# A nanobody against a Bradyrhizobium translational machinery protein

The target is a translational machinery protein from Bradyrhizobium, possibly one domain of it: MSSTATPKTTTTHAHAIVWIDHLTAKIFGMGLTDVDTIVVPAHLASSHLHHKANSVGAGKVESDPNFLVTIGQALQNCTNVLIMGPGNEKTELLHHLQDTHPNIILRVEASDHPTDKEIIARGKEFFGFA

The starting nanobody is: QVQLVESGGGSVQPGGSLRLSCVVSGYTISSFYIGWFRQVPGKGLEWVSGIYVSRSVSYYADSVKGRFTISQDNAKNTVYLQMNSLKPEDTAMYYCAARDVKDLSLYPKRYWGKGTQVTVSS

Computed backbone of the complex, before any changes:
Amino acid sequence: MSSTATPKTTTTHAHAIVWIDHLTAKIFGMGLTDVDTIVVPAHLASSHLHHKANSVGAGKVESDPNFLVTIGQALQNCTNVLIMGPGNEKTELLHHLQDTHPNIILRVEASDHPTDKEIIARGKEFFGFA
Amino acid sequence: QVQLVESGGGSVQPGGSLRLSCVVSGYTISSFYIGWFRQVPGKGLEWVSGIYVSRSVSYYADSVKGRFTISQDNAKNTVYLQMNSLKPEDTAMYYCAARDVKDLSLYPKRYWGKGTQVTVSS
Repeated sequence: MSSTATPKTTTTHAHAIVWIDHLTAKIFGMGLTDVDTIVVPAHLASSHLHHKANSVGAGKVESDPNFLVTIGQALQNCTNVLIMGPGNEKTELLHHLQDTHPNIILRVEASDHPTDKEIIARGKEFFGFA
Repeated sequence: QVQLVESGGGSVQPGGSLRLSCVVSGYTISSFYIGWFRQVPGKGLEWVSGIYVSRSVSYYADSVKGRFTISQDNAKNTVYLQMNSLKPEDTAMYYCAARDVKDLSLYPKRYWGKGTQVTVSS
């Protein structure tokens, strides 16, 4: 079924930086010369319901049940991942990956809404590619 | 004080089914993520499936999708793993483990059971 035009669902790089919030995850797999990009939307998780009660007790509307799994699948070839984000989703992803992909070396940073270019630049700096 | 006890393991032929139970005592499971892991002697621990109890959101490793189903019974403080279409490759010691999703530390405490053996042989 696949073709050369099929969007990537898994990065081929050993290093990736992930930006995650309650709306999306942006995955930038990277090496010395190239970057691939995978975007995983979280919108099946009713993000507007996070407005109601701080989501304590898991609120009434669930996150997309495949959100974290899809991110994990995208990272399955990685050995080193930096996770960034402004909220608790980076910690949820960290804990998920610790369980499902224990061989990935994981690091976490808080971040103030960087552009995609800034995320990529941070990843290259962090991994020593720039 | 949190204790997890697995049960339901045993020996079955290929194509058979088993249901594992993970009974939690000392705390209610409502804020827990509970995962099933398996280990073959001499190999590392493999994540199989997990459930965020309060959200009723479950995840599966690719190797078991379509064959295994995780579920919960909050009145019994129990999580189940229904294992269908079992293969010899599923032979392992199966463990359940729990962590409190409200623990936002980088390395949250994980509570482990002692395991239950599943053997699939022809």

The site is mainly helical, covering target P65 to V69 and N88 to T100, with nearby loop residues. Numbering is sequential along each chain, not by an antibody scheme. All structures and effects come from comparing computer predictions, and none is measured. Each variant is judged against the parent sequence, the best design so far.

## CDR1 and CDR3

Q: Categorise S31->D with Y107->G: is the pair predicted to enhance affinity, reduce it or be neutral?

A: Strongly affinity-reducing, with no reliable pose predicted. Binder S31 has no steady contact and Y107 only grazes target Q98, so lost contacts explain little. Glycine may loosen CDR3.

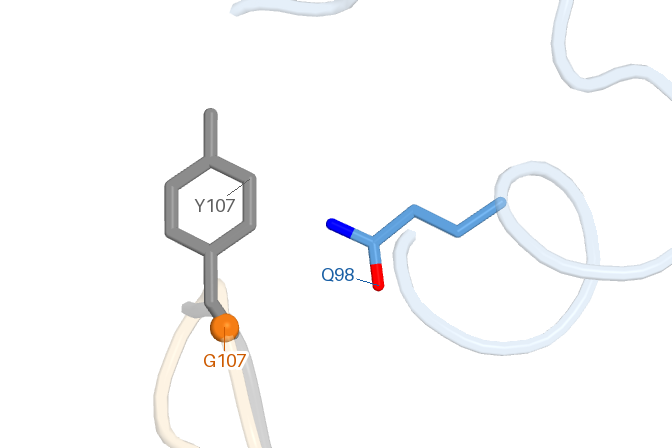
Y107->G near target Q98, overlaid on the parent pose, with the old side chain gray, the new orange and target residues blue. These views use one predicted model apiece and draw its polar contacts as dashes; the text follows the consensus of the predictions, so the two can differ.

Q: What happens to predicted binding in the variant with R99->Y and P108->L?

A: It likely falls sharply, and the pose becomes uncertain. Binder R99 and P108 both pack on target H95, and R99 forms a salt bridge with target D99. Tyrosine cannot supply that charge, though the leucine may also contribute.

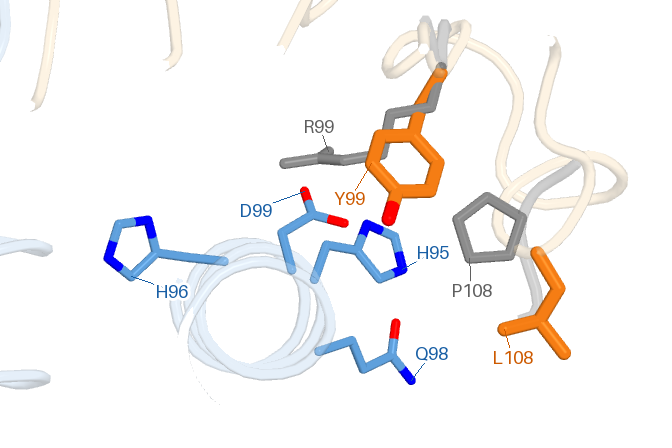
R99->Y and P108->L on the parent pose, with target H95, H96, Q98 and D99.

Q: Is L104->I with S105->E likely to harm modelled binding?

A: Yes, likely harmful. Binder L104 packs on target T91, which the differently branched isoleucine only brushes. E105 keeps the backbone hydrogen bond to target H95. The pose shifts, gaining some packing but losing binder R55's salt bridge to target E92.

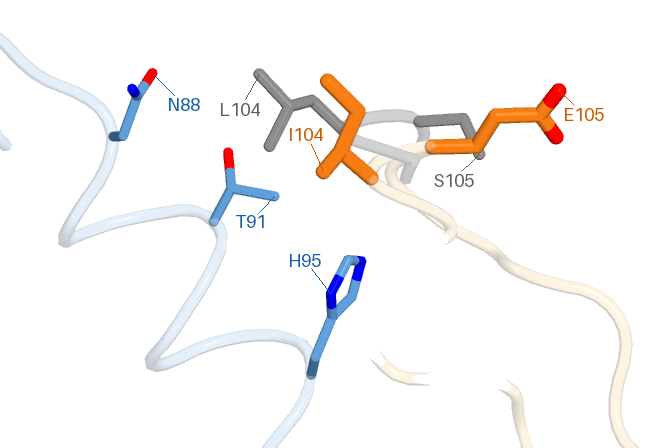
L104->I and S105->E beside target N88, T91 and H95.

Q: In what direction, if any, would R99->L with R110->H move predicted binding?

A: Steeply downward, leaving no dependable pose. Both binder arginines pair with target D99, and R110 also hydrogen-bonds to target Q98. Leucine is uncharged and histidine mostly so, which probably leaves the aspartate without a partner.

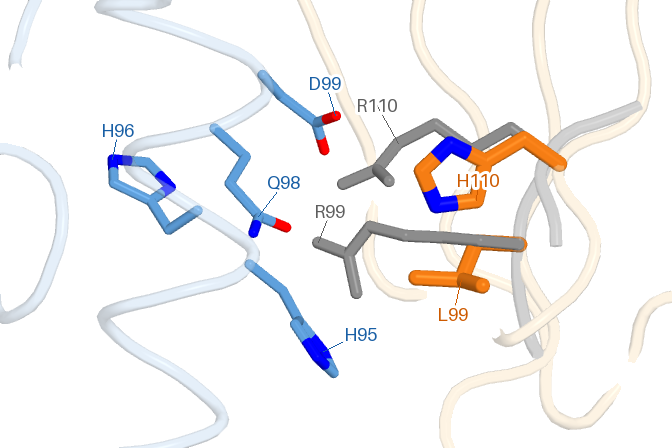
R99->L and R110->H on the parent pose, with target H95, H96, Q98 and D99.

## Across the three loops

Q: Is V57->Y with Y59->W expected to be affinity-enhancing, affinity-reducing or neutral?

A: Affinity-enhancing in the prediction, and this becomes the parent sequence. In CDR2, V57 packs only on target P65, whereas Y57 also reaches V69 and N66, hydrogen-bonding to the latter. W59 keeps target V69 and H96 and trades P65 and L68 for T100. The larger rings plausibly cover the helices better, although the pose shifts and binder R55 loses its salt bridge.

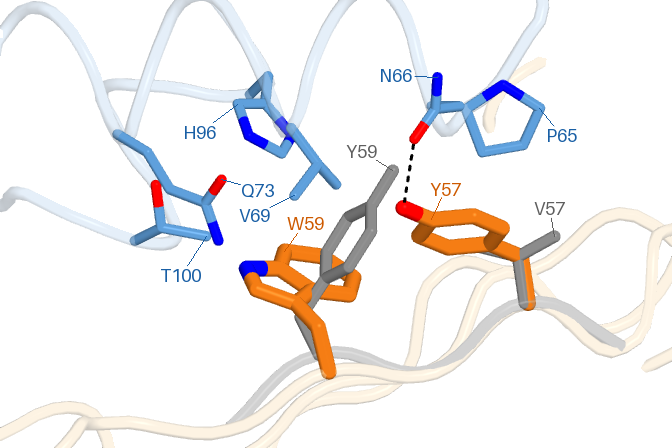
V57->Y and Y59->W near target P65, N66, V69, H96 and T100, with the old binder laid onto the new pose.

Q: How does modelled binding respond to L104->F with L106->G?

A: It likely drops a long way, and no pose is convincing. Binder L104 only skims target N88, T91, E92 and H95, while L106 packs on target L94. Glycine removes that hydrophobic side chain and may slacken CDR3, but phenylalanine's share is unknown.

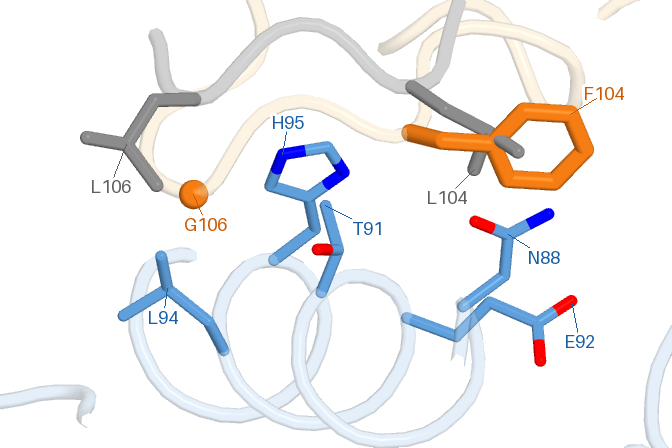
L104->F and L106->G on the parent pose, with target N88, T91, E92, L94 and H95.

Q: Is Y33->H with P108->L predicted to be harmful?

A: Yes, likely very harmful, with the pose unresolved. Binder Y33, in CDR1, packs on target D99, and P108 on target H95. The smaller histidine may cover less. Leucine at 108 has now appeared in two steep losses, but never alone.

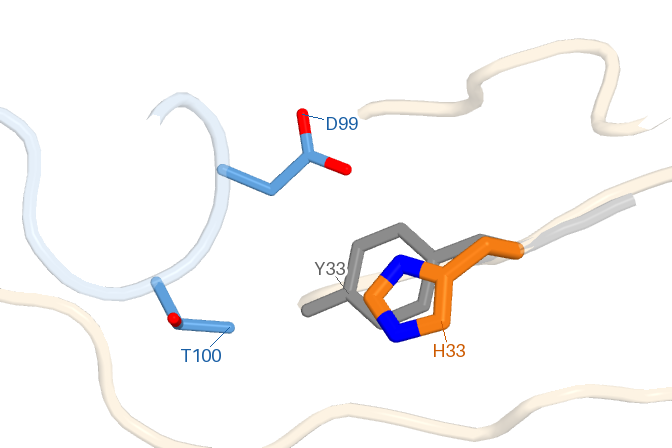
Y33->H on the parent pose, with target D99 and T100.

Q: Which way, if any, would K102->N with D103->K move computed binding?

A: Far downward. Binder position 102 has no steady contact before or after, and 103 just grazes target H95 in both. Yet binder Y52 and R55 lose their packing on target P65, and Y52 its hydrogen bond to target H96. The effect seems indirect, perhaps through loop shape.

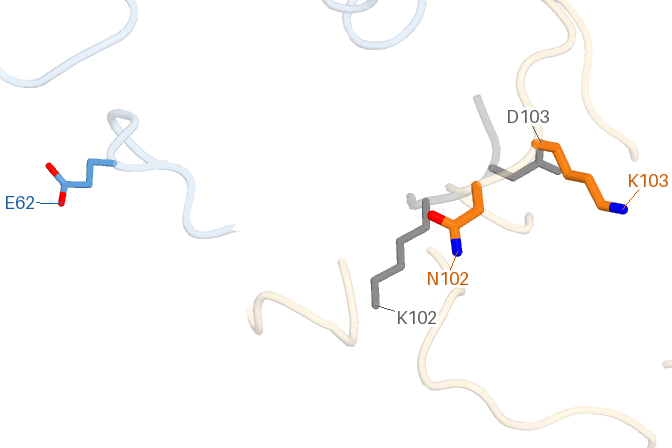
K102->N and D103->K, shown with target E62.

Q: Categorise the predicted effect on affinity of W59->Y with R110->K.

A: Affinity-reducing. Binder Y59 gives up target T100, though it gains P65 and a hydrogen bond to H96. K110 keeps the salt bridge to target D99 but loses arginine's hydrogen bonds to target Q98 and the H95 backbone. Charge alone may be insufficient at 110.

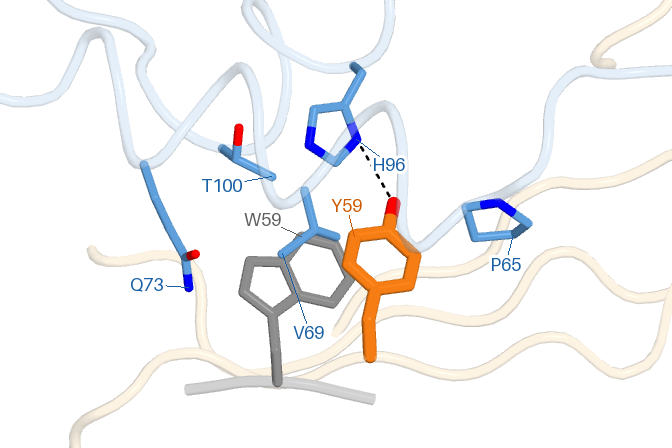
W59->Y among target P65, V69, Q73, H96 and T100.

## The CDR2 tip and CDR3

Q: What happens to predicted binding with R55->P and R110->Y?

A: It likely plunges, with no trustworthy pose. Binder R55 packs on target P65, and proline could distort this turn. Tyrosine at 110 cannot reproduce arginine's combination of hydrogen bonds and a salt bridge to target D99.

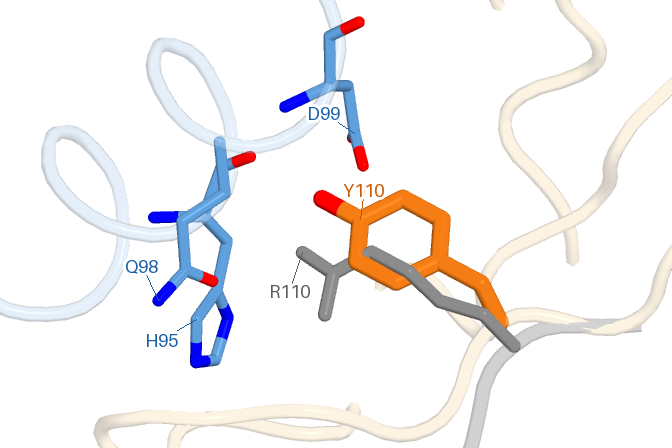
R110->Y on the parent pose, with target H95, Q98 and D99.

Q: Is R55->N with R99->H likely to hurt modelled binding?

A: Yes, likely severely, and the pose is uncertain. Asparagine offers less surface than binder R55 for packing on target P65. Histidine, shorter than binder R99 and usually neutral, probably forfeits the salt bridge to target D99.

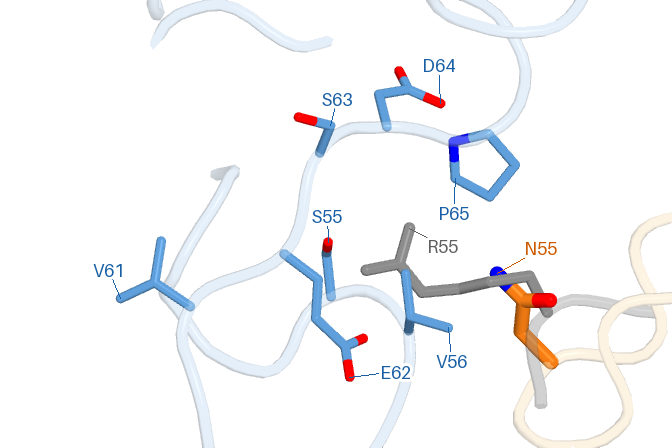
R55->N near target V61, E62, S63, D64 and P65.

Q: In what direction, if any, would R55->Y with L104->Y move predicted binding?

A: Upward, and both are carried forward. Binder Y55 keeps the packing on target P65 and adds a hydrogen bond to target E62. Where L104 made only glancing contact, Y104 packs on target N88, T91 and E92 and hydrogen-bonds to E92. A ring with a hydroxyl seems to suit both polar edges, though the credit cannot be divided.

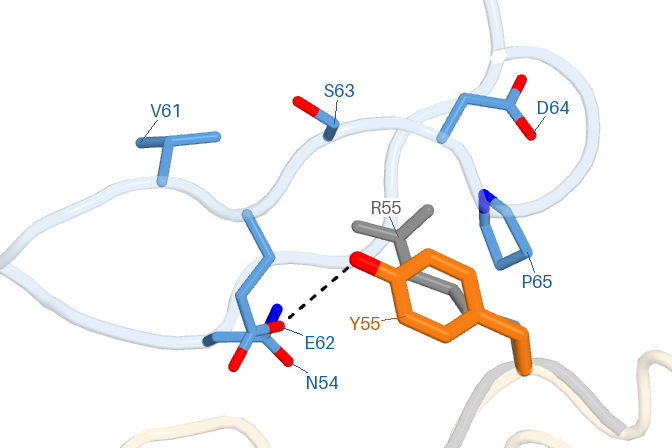
R55->Y near target V61, E62, S63, D64 and P65.

Q: Should W59->F with P108->I be classed as affinity-enhancing, affinity-reducing or neutral in the model?

A: Affinity-enhancing in the model, giving a new parent sequence. Binder F59 packs on target V69, H96 and T100 as tryptophan did, and I108 keeps proline's contact with target H95. Binder W47 gains packing on target D99, while binder R99 loses its own and Y104 loses its hydrogen bond. These exchanges do not clearly explain the gain.

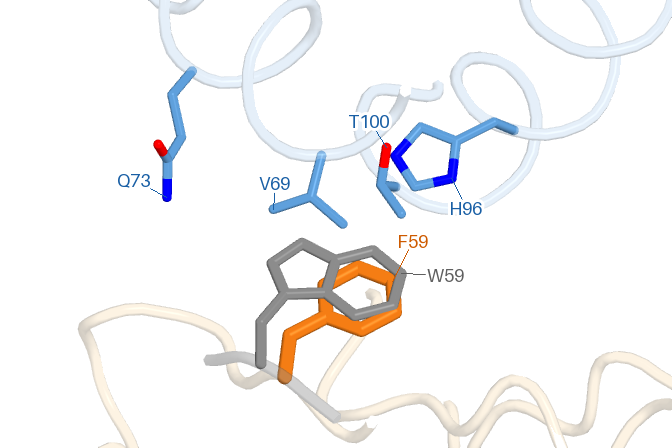
W59->F among target V69, Q73, H96 and T100.

Q: What becomes of predicted binding with F59->Y and Y104->L?

A: It likely goes down a great deal. Binder Y59 keeps its packing and adds a hydrogen bond to target H96, but Y52 loses packing on that histidine and Y57 on target V69. L104 keeps target N88 and swaps E92 for T91. The added hydroxyl may unsettle its neighbours, or the ring at 104 may be missed.

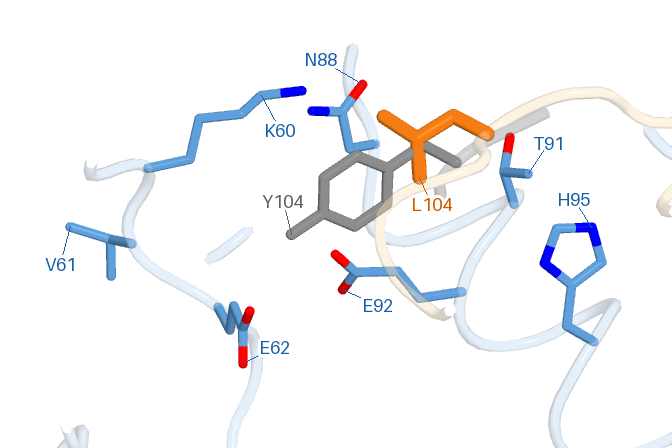
Y104->L near target N88, T91, E92 and H95.

## Around target H95 and D99

Q: Is Y33->D with L106->K expected to harm binding?

A: Yes, likely very harmful, with no credible pose. Binder Y33 packs on target D99, so aspartate there would probably be repelled. Binder L106 lightly touches target L94 and H95, and lysine would bring charge beside that leucine.

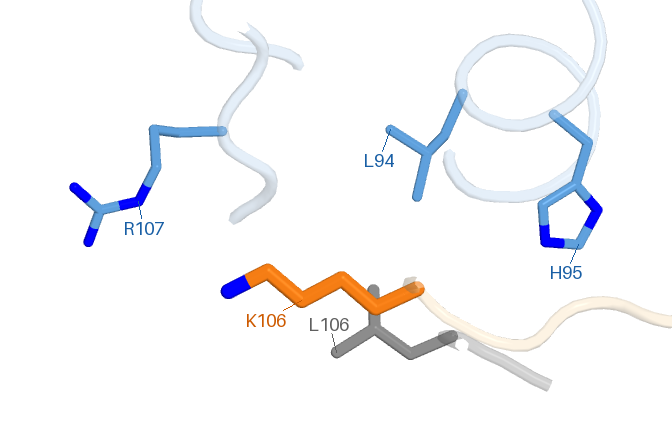
L106->K on the parent pose, with target L94, H95 and R107.

Q: Where would R99->K with R110->H move computed binding?

A: Sharply downward, without a settled pose. Both binder arginines form salt bridges with target D99. Lysine keeps one charge but has fewer hydrogen-bond donors, and histidine probably cannot match R110's reach to target Q98 and H95.

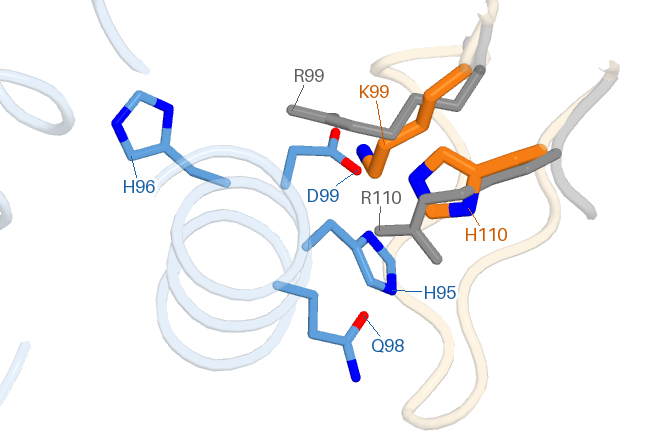
R99->K and R110->H on the parent pose, with target H95, H96, Q98 and D99.

## The whole interface

The best design carries R55->Y, V57->Y, Y59->F, L104->Y and P108->I. It is predicted to bind far better than the start, with a confidently modelled interface.

Its sequence is: QVQLVESGGGSVQPGGSLRLSCVVSGYTISSFYIGWFRQVPGKGLEWVSGIYVSYSYSFYADSVKGRFTISQDNAKNTVYLQMNSLKPEDTAMYYCAARDVKDYSLYIKRYWGKGTQVTVSS

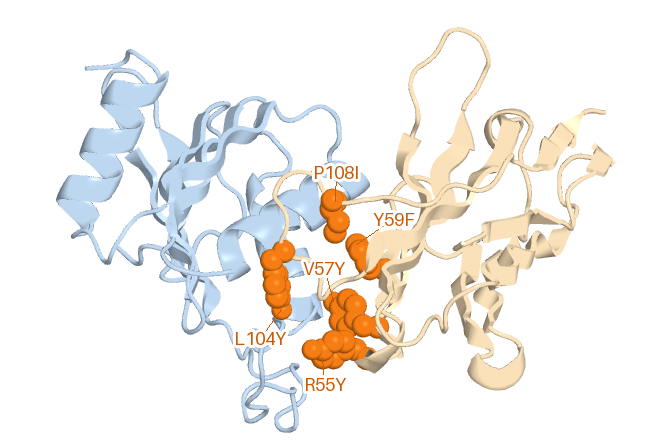
The final complex, with the target pale blue, the binder pale orange and the changed side chains as orange spheres.

Every variant changes two residues, so single-position preferences are inferences. The predictions favor arginine at binder 99 and 110, both pairing with target D99, with Y33, F37 and W47 packing around that aspartate. Every variant replacing either arginine fares worse, even with lysine.

In CDR2 they favor aromatic side chains: Y52 on target P65 and H96, Y55 on E62 and P65, Y57 on P65, N66 and V69, and F59 on V69, H96 and T100. In CDR3 they favor Y104 against target N88 and E92, and I108 against target H95, which also hydrogen-bonds to the backbone of binder S105.

The predictions argue against acid at binder 33, glycine at 106 or 107, lysine at 106, leucine at 108 and a return to tyrosine at 59. They also favor keeping binder K102 and D103 together, although these hardly touch the target.